Mutations in a minibinder against a Bacillaceae DUF3920 family protein

Target, the DUF3920 family protein: MSLSQVLQKRIIFHQYKNWYVLDDEFYWDIKTLYNTIFKYLDSNFNIPVIFCSIRQANKIICDLGDEEDEYLRFASGIYWRELKIIFIFRFSEYIPLIETLFHEFRHVMQDFNPDFRHHFECDKKLPYLERTTEIDAFQFAKEKTNEYLASESYKKVDL

Starting binder, 66 residues: FIFNPELVKAMGGPDKFMEFLRFFESLPPEERRRLLEELDEFLERGGTPAEFEEFFAEAREEVRRR

Predicted complex (target, then binder):
Amino acid sequence: MSLSQVLQKRIIFHQYKNWYVLDDEFYWDIKTLYNTIFKYLDSNFNIPVIFCSIRQANKIICDLGDEEDEYLRFASGIYWRELKIIFIFRFSEYIPLIETLFHEFRHVMQDFNPDFRHHFECDKKLPYLERTTEIDAFQFAKEKTNEYLASESYKKVDL
Amino acid sequence: FIFNPELVKAMGGPDKFMEFLRFFESLPPEERRRLLEELDEFLERGGTPAEFEEFFAEAREEVRRR
């Protein structure tokens, strides 16, 4: 079953390109958020992004033929590498949302880089905090979020 | 993945969250599931960070006794 077929069964409150909002508590402008993220990433990735609850994500993952994961409960979002999908579970605060999106797109960058991809398999044996893929993604997300904040700070001062 | 900030706050901050995650990862699968059920019950009660410290201490002690 394709993602397209799976999503036809769901209520989509908002959509912009391949970003889908399945939760009516998402109140941000999805187009603005999309353009902000890709402004700071310097690349375009055609990875679907789904804003939903953990329960909805687990159902989608199962419908696509994969198995749910106990770690989802700890996450604000996740890049599901086997399915090439980003799920975002926490979006009440804008800056944390931005940071989560940068983190998960860094995993997309890692996945599409042959020199980095091998770390995903090696990292499975390590505690979460010791995983090279996570250390790199945390640092990237912090740096990009700081770039966003520096730009936003400047704009507010000018106002 | 980025950690859930509401969960981090409920646990009393990033350092406590990291300690809990390391503890969780040290457990066999059946104990992980049990701990998550207990955590869910704690969160439904609306527990404070101070109450989380007591919850976490008891969880660690239970594992030690086994």
């Amino acid at each position: 079953m394709s993602l397209s077929q799976v999503l036809q069964k769901r209520i989509i409150f908002h959509q912009y390109k391949n970003w889908y909002v399945l939760d009516d508590e998402f109140y941000w402008d999805i187009k603005t958020l999309y353009n902000t993220i890709f402004k700071y990433l310097d690349s375009n990735f055609n990875i679907p992004v789904i804003f939903c609850s953990i329960r909805q994500a687990n159902k989608i993952i199962c419908d696509l033929g994969d198995e749910e994961d106990e770690y989802l409960r700890f996450a604000s979002g996740i890049y599901w590498r086997e399915l090439k999908i980003i799920f975002i579970f926490r979006f009440s605060e804008y800056i944390p949302l931005i940071e989560t999106l940068f983190h998960e797109f860094r995993h997309v960058m890692q996945d599409f880089n042959p020199d980095f991809r091998h770390h995903f398999e090696c990292d499975k044996k390590l505690p979460y905090l010791e995983r090279t893929t996570e250390i790199d993604a945390f640092q990237f997300a912090k740096e990009k979020t700081n770039e966003y904040l520096a730009s936003e700070s400047y704009k507010k001062v000018d106002l | 993945f980025i950690f859930n900030p509401e969960l981090v706050k409920a646990m009393g901050g990033p350092d406590k969250f990291m300690e809990f995650l390391r503890f969780f990862e040290s457990l066999p699968p059946e104990e992980r599931r049990r701990l998550l059920e207990e955590l869910d019950e704690f969160l439904e009660r609306g527990g404070t960070p101070a109450e989380f410290e007591e919850f976490f201490a008891e969880a660690r002690e239970e594992v030690r006794r086994r």

The site included a target helix bearing Glu70, Tyr71, Arg73 and Phe74, a short strand at Ser76, and surroundings that included Arg90, His103 and Tyr128. The binder laid its N-terminal loop against the strand and gathered its helices around target Phe74. All structures and binding outcomes here were predictions from modelled interfaces, not measurements. Each candidate was made from, and compared with, the best design so far, called the parent.

1. Glu25→Phe changed a residue in binder helix 2 that hydrogen-bonded to target Tyr71 and the Tyr128 backbone and lay against Pro127. The mutation did not appreciably alter predicted affinity, and the parent stayed. Phe25 touched only Tyr71, where ring packing may have offset the lost hydrogen bonds.

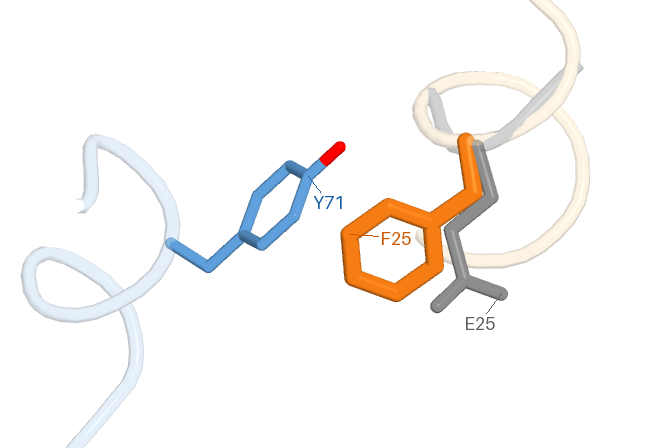
Glu25→Phe beside target Tyr71, with the parent laid onto the new pose, the old side chain gray, the new one orange and target residues blue. Each close-up shows one of several predicted models, with close polar atoms joined by dashes; the text follows the consensus of the predictions, so the two can differ.

2. Asn4→Met changed a binder loop residue that touched target Arg90 and shared a backbone hydrogen bond with Phe74. Predicted binding stayed level, and the mutation was not kept. Met4 retained both contacts and added Ala75, consistent with a backbone bond that did not need asparagine.

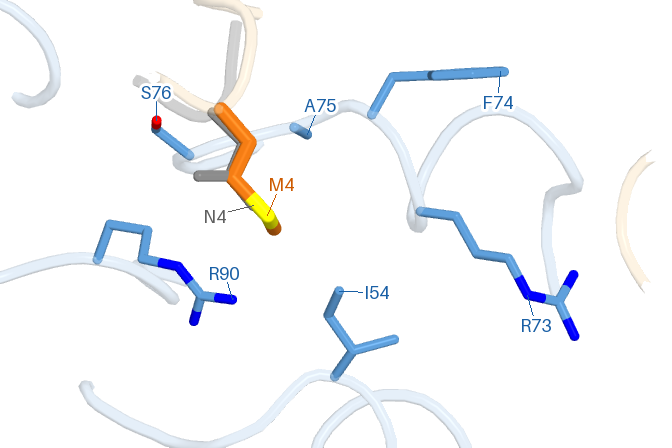
Asn4→Met with target Phe74, Ala75 and Arg90.

3. Glu25→Leu again replaced the binder's hydrogen-bonding partner for target Tyr71 and Tyr128. This candidate was predicted to underperform the parent. It could not be placed reliably on the target. Leucine perhaps offered neither glutamate's hydrogen bonds nor phenylalanine's flat packing surface.

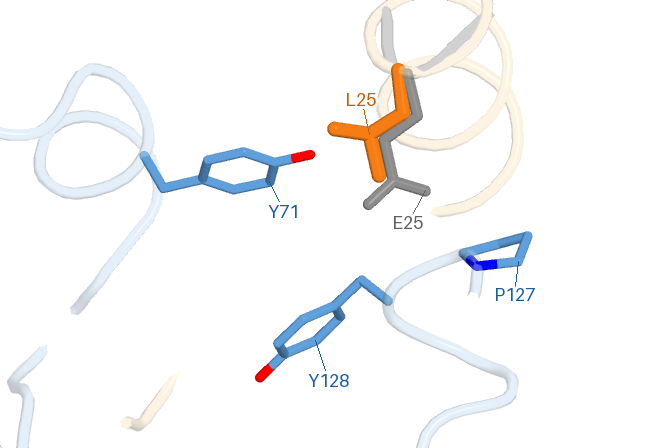
Glu25→Leu laid onto the parent's pose, with target Tyr71, Pro127 and Tyr128.

4. Asn4→His and Arg22→Met came together. Binder Asn4 had contacted target Phe74 and Arg90, while Arg22, in helix 2, had rested on Leu129. The pair was predicted to be detrimental to binding, and no dependable pose emerged. Neither mutation was tested alone, so the cause remained open.

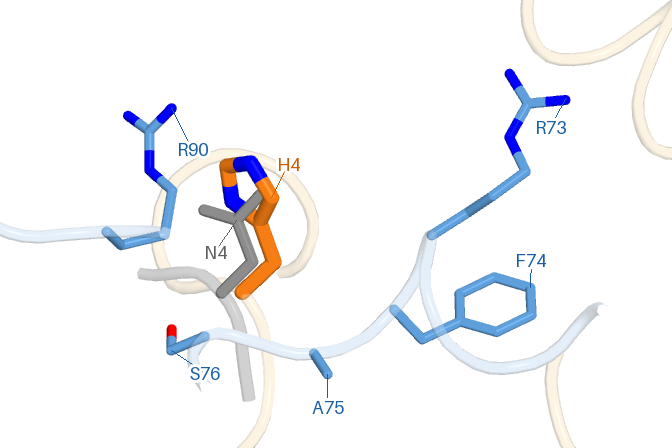
Asn4→His with target Phe74, Ser76 and Arg90.

5. Phe17→Leu removed a ring in binder helix 2 that lay against target Phe74. Neither parent nor variant was the better predicted binder, so Phe17 stayed. Leu17 made no lasting target contact, suggesting that this ring's packing had contributed little.

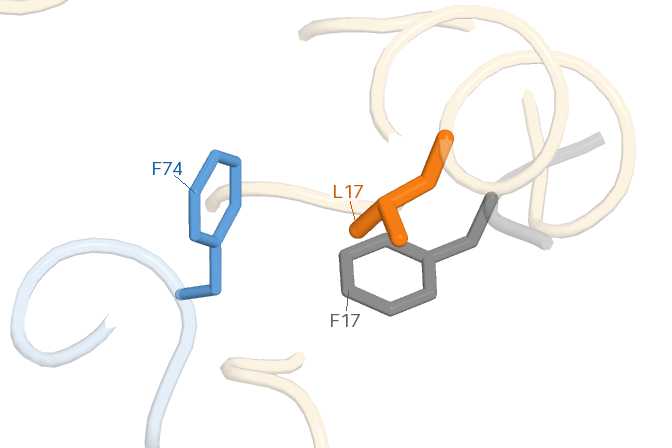
Phe17→Leu beside target Phe74.

6. Glu25→Tyr and Leu36→Pro changed both the binder's link to target Tyr71 and Tyr128 and a helix 3 residue that touched Arg73 and Phe74. Predicted binding was down, with no reliable placement. Proline may have distorted the helix, though the loss of Glu25 could also have mattered.

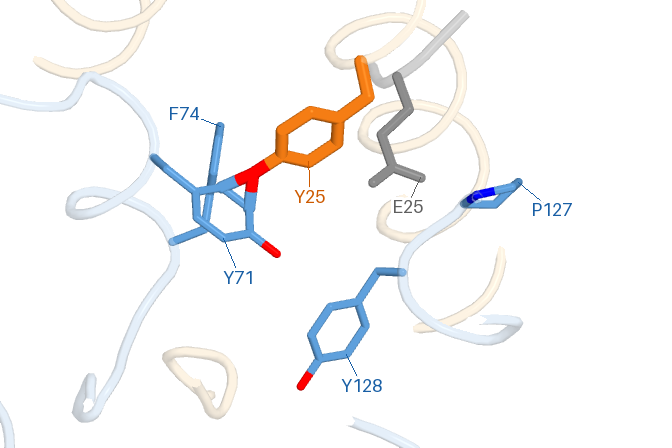
Glu25→Tyr with target Tyr71, Phe74, Pro127 and Tyr128.

7. Leu36→Glu put an acid where binder leucine had met target Arg73 and Phe74. The change decreased predicted affinity and left the pose uncertain. Burying a charge beside Phe74 probably cost more than any attraction to Arg73 could repay.

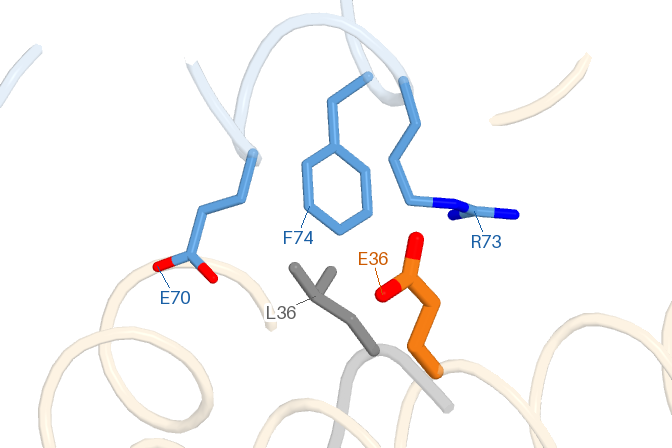
Leu36→Glu with target Glu70, Arg73 and Phe74.

8. Phe3→Pro changed a binder loop residue whose ring touched target Tyr128 and Phe138 and whose backbone hydrogen-bonded to Ser76. Predicted binding rose sharply, and this candidate became the parent. Pro3 kept the Ser76 bond and the Phe138 contact but left Tyr128. Binder Phe1 lost its hydrogen bond to Tyr128 and, along with Leu21, gained contact with target Leu129. Proline restricts the backbone and may have held the loop in its bound shape.

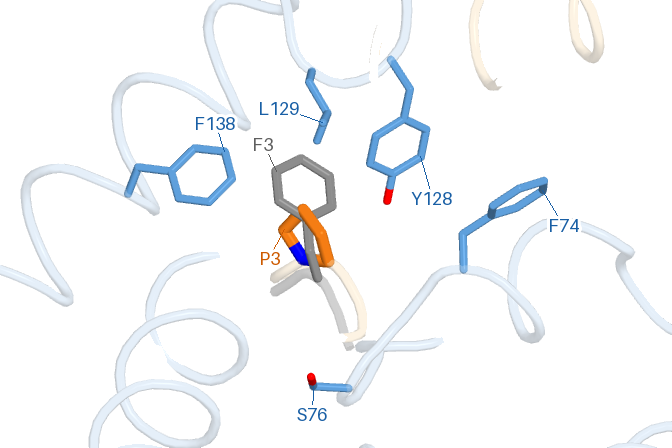
Phe3→Pro with target Ser76, Tyr128, Leu129 and Phe138.

9. Ile2→Pro replaced a binder residue that paired its backbone with target Ser76 and touched Glu99, Thr100, His103 and Phe138. The candidate fell short of the parent in predicted binding. Pro2 kept the backbone bond but no longer reached Glu99 or Phe138, so it probably filled this spot less well.

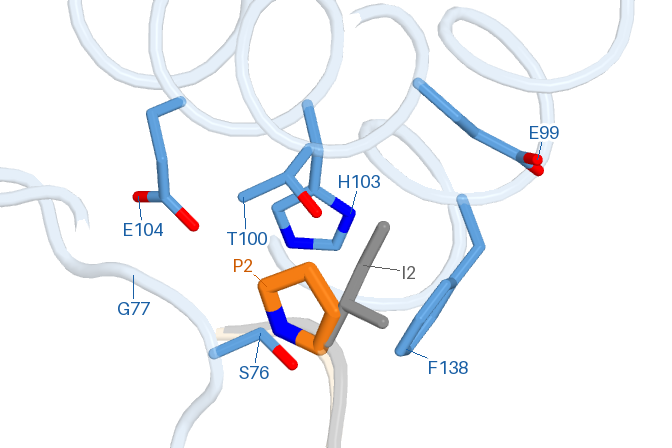
Ile2→Pro with target Ser76, Glu99, Thr100, His103 and Phe138.

10. Met18→Phe enlarged a residue in binder helix 2 that rested on target Leu129. It was predicted to be neutral for binding and was not kept. Phe18 added contact with Tyr128 and binder Glu25 gained a salt bridge to target Arg131, but binder Phe1 and Leu21 lost touch with Leu129. The gains and losses may have cancelled.

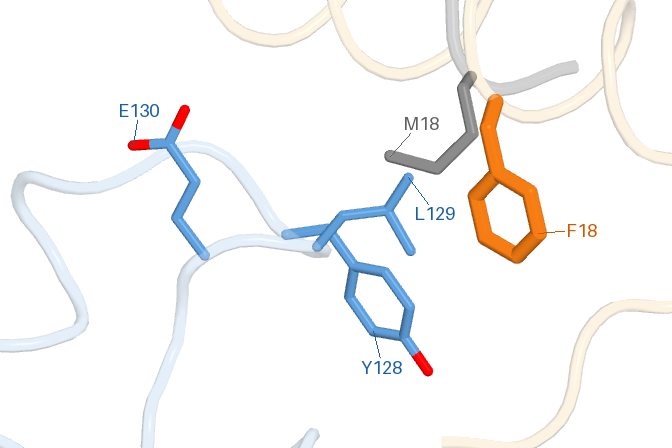
Met18→Phe with target Tyr128, Leu129 and Glu130.

11. Arg32→Leu removed a positive side chain in binder helix 3 that lay against target Glu70. Of the two, the parent was by far the better predicted binder. Leu32 only grazed Glu70, and the binder's loop lost some packing on target Tyr71, Glu99 and Leu129. The acidic Glu70 probably favored a long, oppositely charged partner.

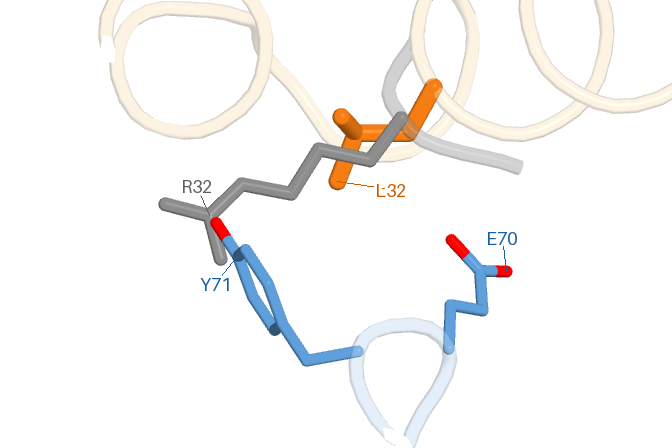
Arg32→Leu with target Glu70 and Tyr71.

12. Glu25→Tyr, now alone in the Pro3 parent, replaced the binder acid bonded to target Tyr71 and the Tyr128 backbone. Predicted binding was far down. Tyr25 leaned on Tyr71 but made neither hydrogen bond. That loss was a plausible but incomplete explanation, since phenylalanine had lost the same bonds without penalty in the earlier parent.

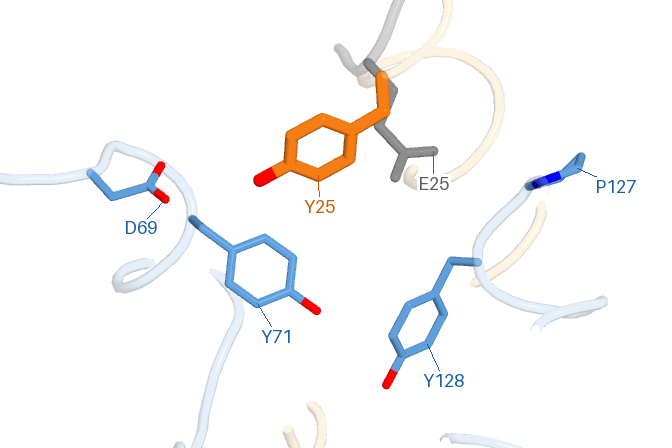
Glu25→Tyr with target Asp69, Tyr71, Pro127 and Tyr128.

13. Phe20→Leu and Leu36→Ala shrank binder side chains that flanked target Phe74, with Leu36 also touching Glu70. Together they decreased predicted affinity. Leu20 still reached Phe74, whereas Ala36 touched only Glu70 and Arg73. Looser packing around Phe74 was a likely cause, though the mutations' effects could not be separated.

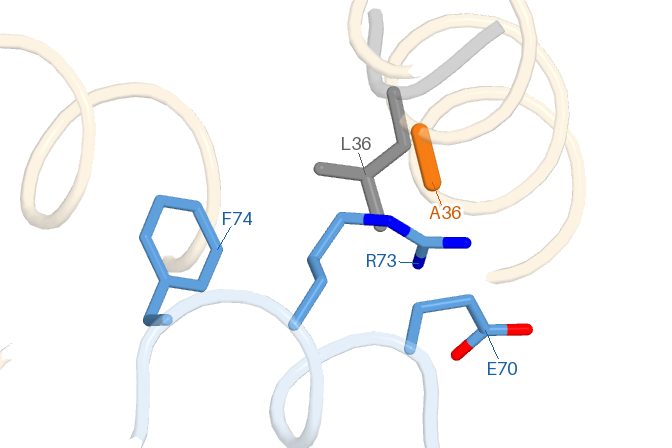
Leu36→Ala with target Glu70, Arg73 and Phe74.

14. Phe17→Gly and Glu25→Ile both fell in binder helix 2, where Phe17 had touched target Phe74 and Leu129 and Glu25 had bonded to Tyr71 and Tyr128. Predicted binding dropped steeply, and no trustworthy pose was found. Glycine may have loosened the helix, and isoleucine's side chain could not hydrogen-bond, but neither effect was isolated.

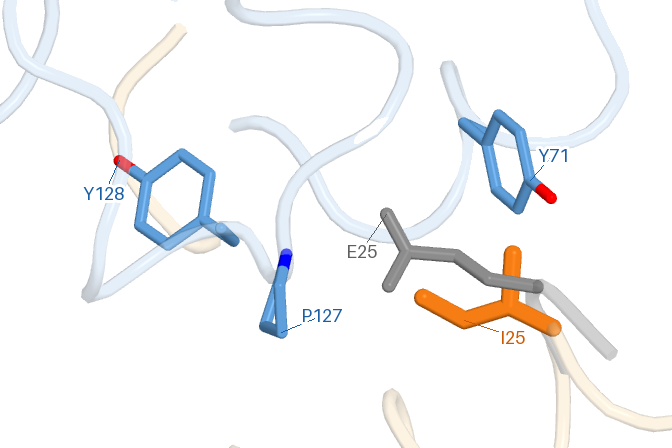
Glu25→Ile with target Tyr71, Pro127 and Tyr128.

15. Met11→Ala shortened a residue in binder helix 1 that had no persistent target contact. The candidate was predicted to underperform the parent by a wide margin. Ala11 likewise made no stable contact, and small shifts in the loop did not explain the result. Methionine may have supported the binder's own core.

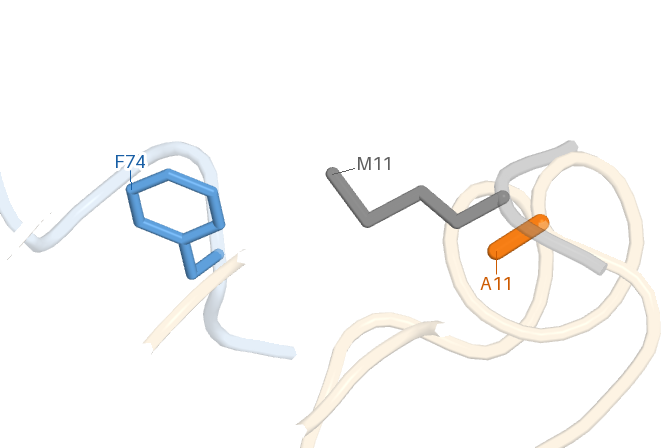
Met11→Ala with target Phe74.

16. Phe1→Met replaced the binder's N-terminal ring, which sat among target Tyr71, Phe74, Ala75, Tyr128 and Leu129. The mutation was predicted to be detrimental to binding. Met1 kept the backbone bonds to target His103 and Glu134 and added one to Tyr128, but lost contact with Tyr71 and Leu129. A ring seemed the better fit for this aromatic pocket.

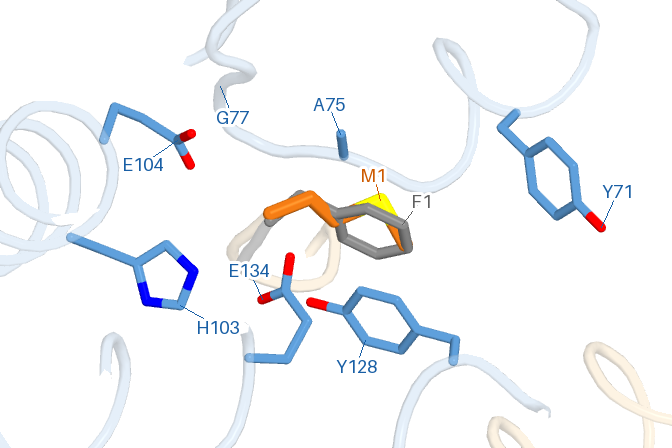
Phe1→Met with target Tyr71, Ala75, His103, Tyr128 and Glu134.

17. Ile2→His and Asn4→Asp came together in the binder's loop. Ile2 had paired with target Ser76 beside Thr100 and His103, and Asn4 with Phe74 beside Arg90. The variant was the better predicted binder and became the parent. His2 kept the Ser76 pairing and added backbone bonds to target Gly77 and Glu104 and a side-chain bond to Ser76. Asp4 kept the Phe74 bond and formed a salt bridge with Arg90. Either mutation's new polar contacts, or both, could have accounted for the gain.

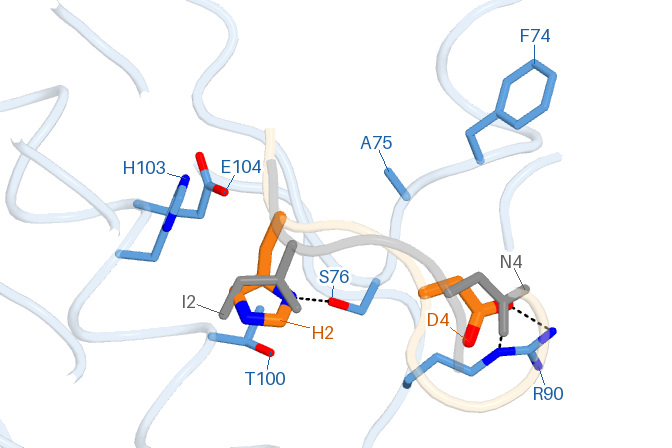
Ile2→His and Asn4→Asp with target Phe74, Ser76, Arg90, His103 and Glu104.

18. Pro3→Ser and Leu7→Val changed the binder proline that touched target Tyr128 and Phe138 and a helix 1 residue that touched Phe74. Predicted binding was down heavily. Ser3 retained only the backbone bond to Ser76, and Val7 left Phe74 and merely brushed Arg73. A more flexible loop and thinner packing may both have contributed.

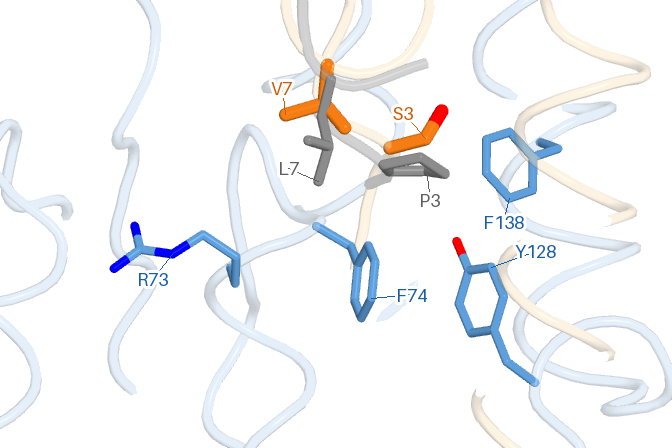
Pro3→Ser and Leu7→Val with target Arg73, Phe74, Tyr128 and Phe138.

19. Phe17→Tyr added a hydroxyl to a binder ring lying against target Phe74. The change increased predicted affinity and was kept. Tyr17 preserved the packing and hydrogen-bonded to the Phe74 backbone. Since leucine had been neutral here, the benefit probably came from the new bond, with the ring serving to position it.

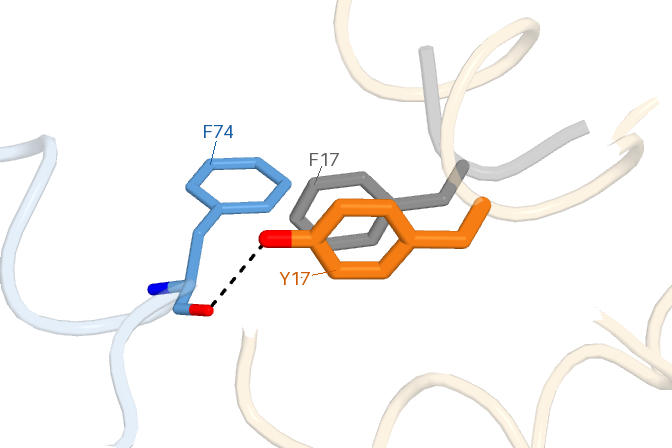
Phe17→Tyr beside target Phe74.

The best design was candidate 19, which carried Ile2→His, Phe3→Pro, Asn4→Asp and Phe17→Tyr. It was predicted to bind far better than the starting design, and its interface was modelled with confidence.

Final binder: FHPDPELVKAMGGPDKYMEFLRFFESLPPEERRRLLEELDEFLERGGTPAEFEEFFAEAREEVRRR

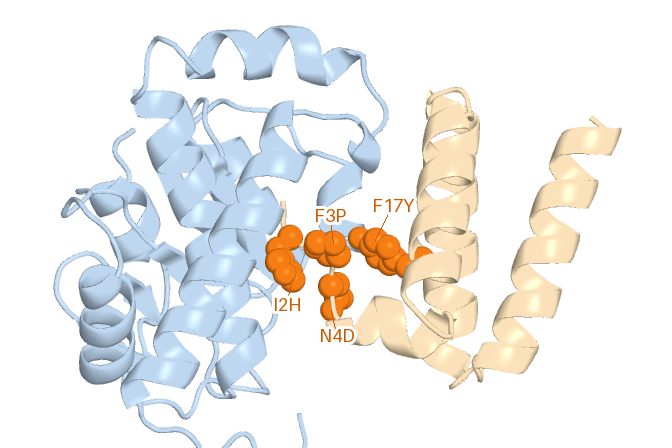
The whole final complex, with the target pale blue, the binder pale orange and the side chains that differ from the start as orange spheres.

Against this target, the predictions favored an N-terminal binder loop that hydrogen-bonded along the Ser76 strand. They preferred an aromatic ring at binder position 1 and proline at 3, the mutation that gave the largest gain. Histidine at 2 and aspartate at 4 were favored as a pair, facing target Ser76 and Arg90.

In the binder's helices, the predictions favored substantial hydrophobic side chains around target Phe74, supplied by Leu7, Phe20, Leu36 and the untested Leu21 and Phe24, with Tyr17 bonding to its backbone. At the edges they favored binder Arg32 opposite target Glu70, and binder Glu25 bonded to target Tyr71 and Tyr128. Only phenylalanine matched that glutamate, and it was tried only in the starting design.

The predictions argued against methionine at binder position 1, proline at 2, leucine or tyrosine at 25, leucine at 32 and an acid at 36. Shrinking positions 7, 20 and 36 also fared poorly, though only paired mutations tested this. Finally, they favored keeping Met11 over trimming it to alanine, even though it made no lasting contact with the target.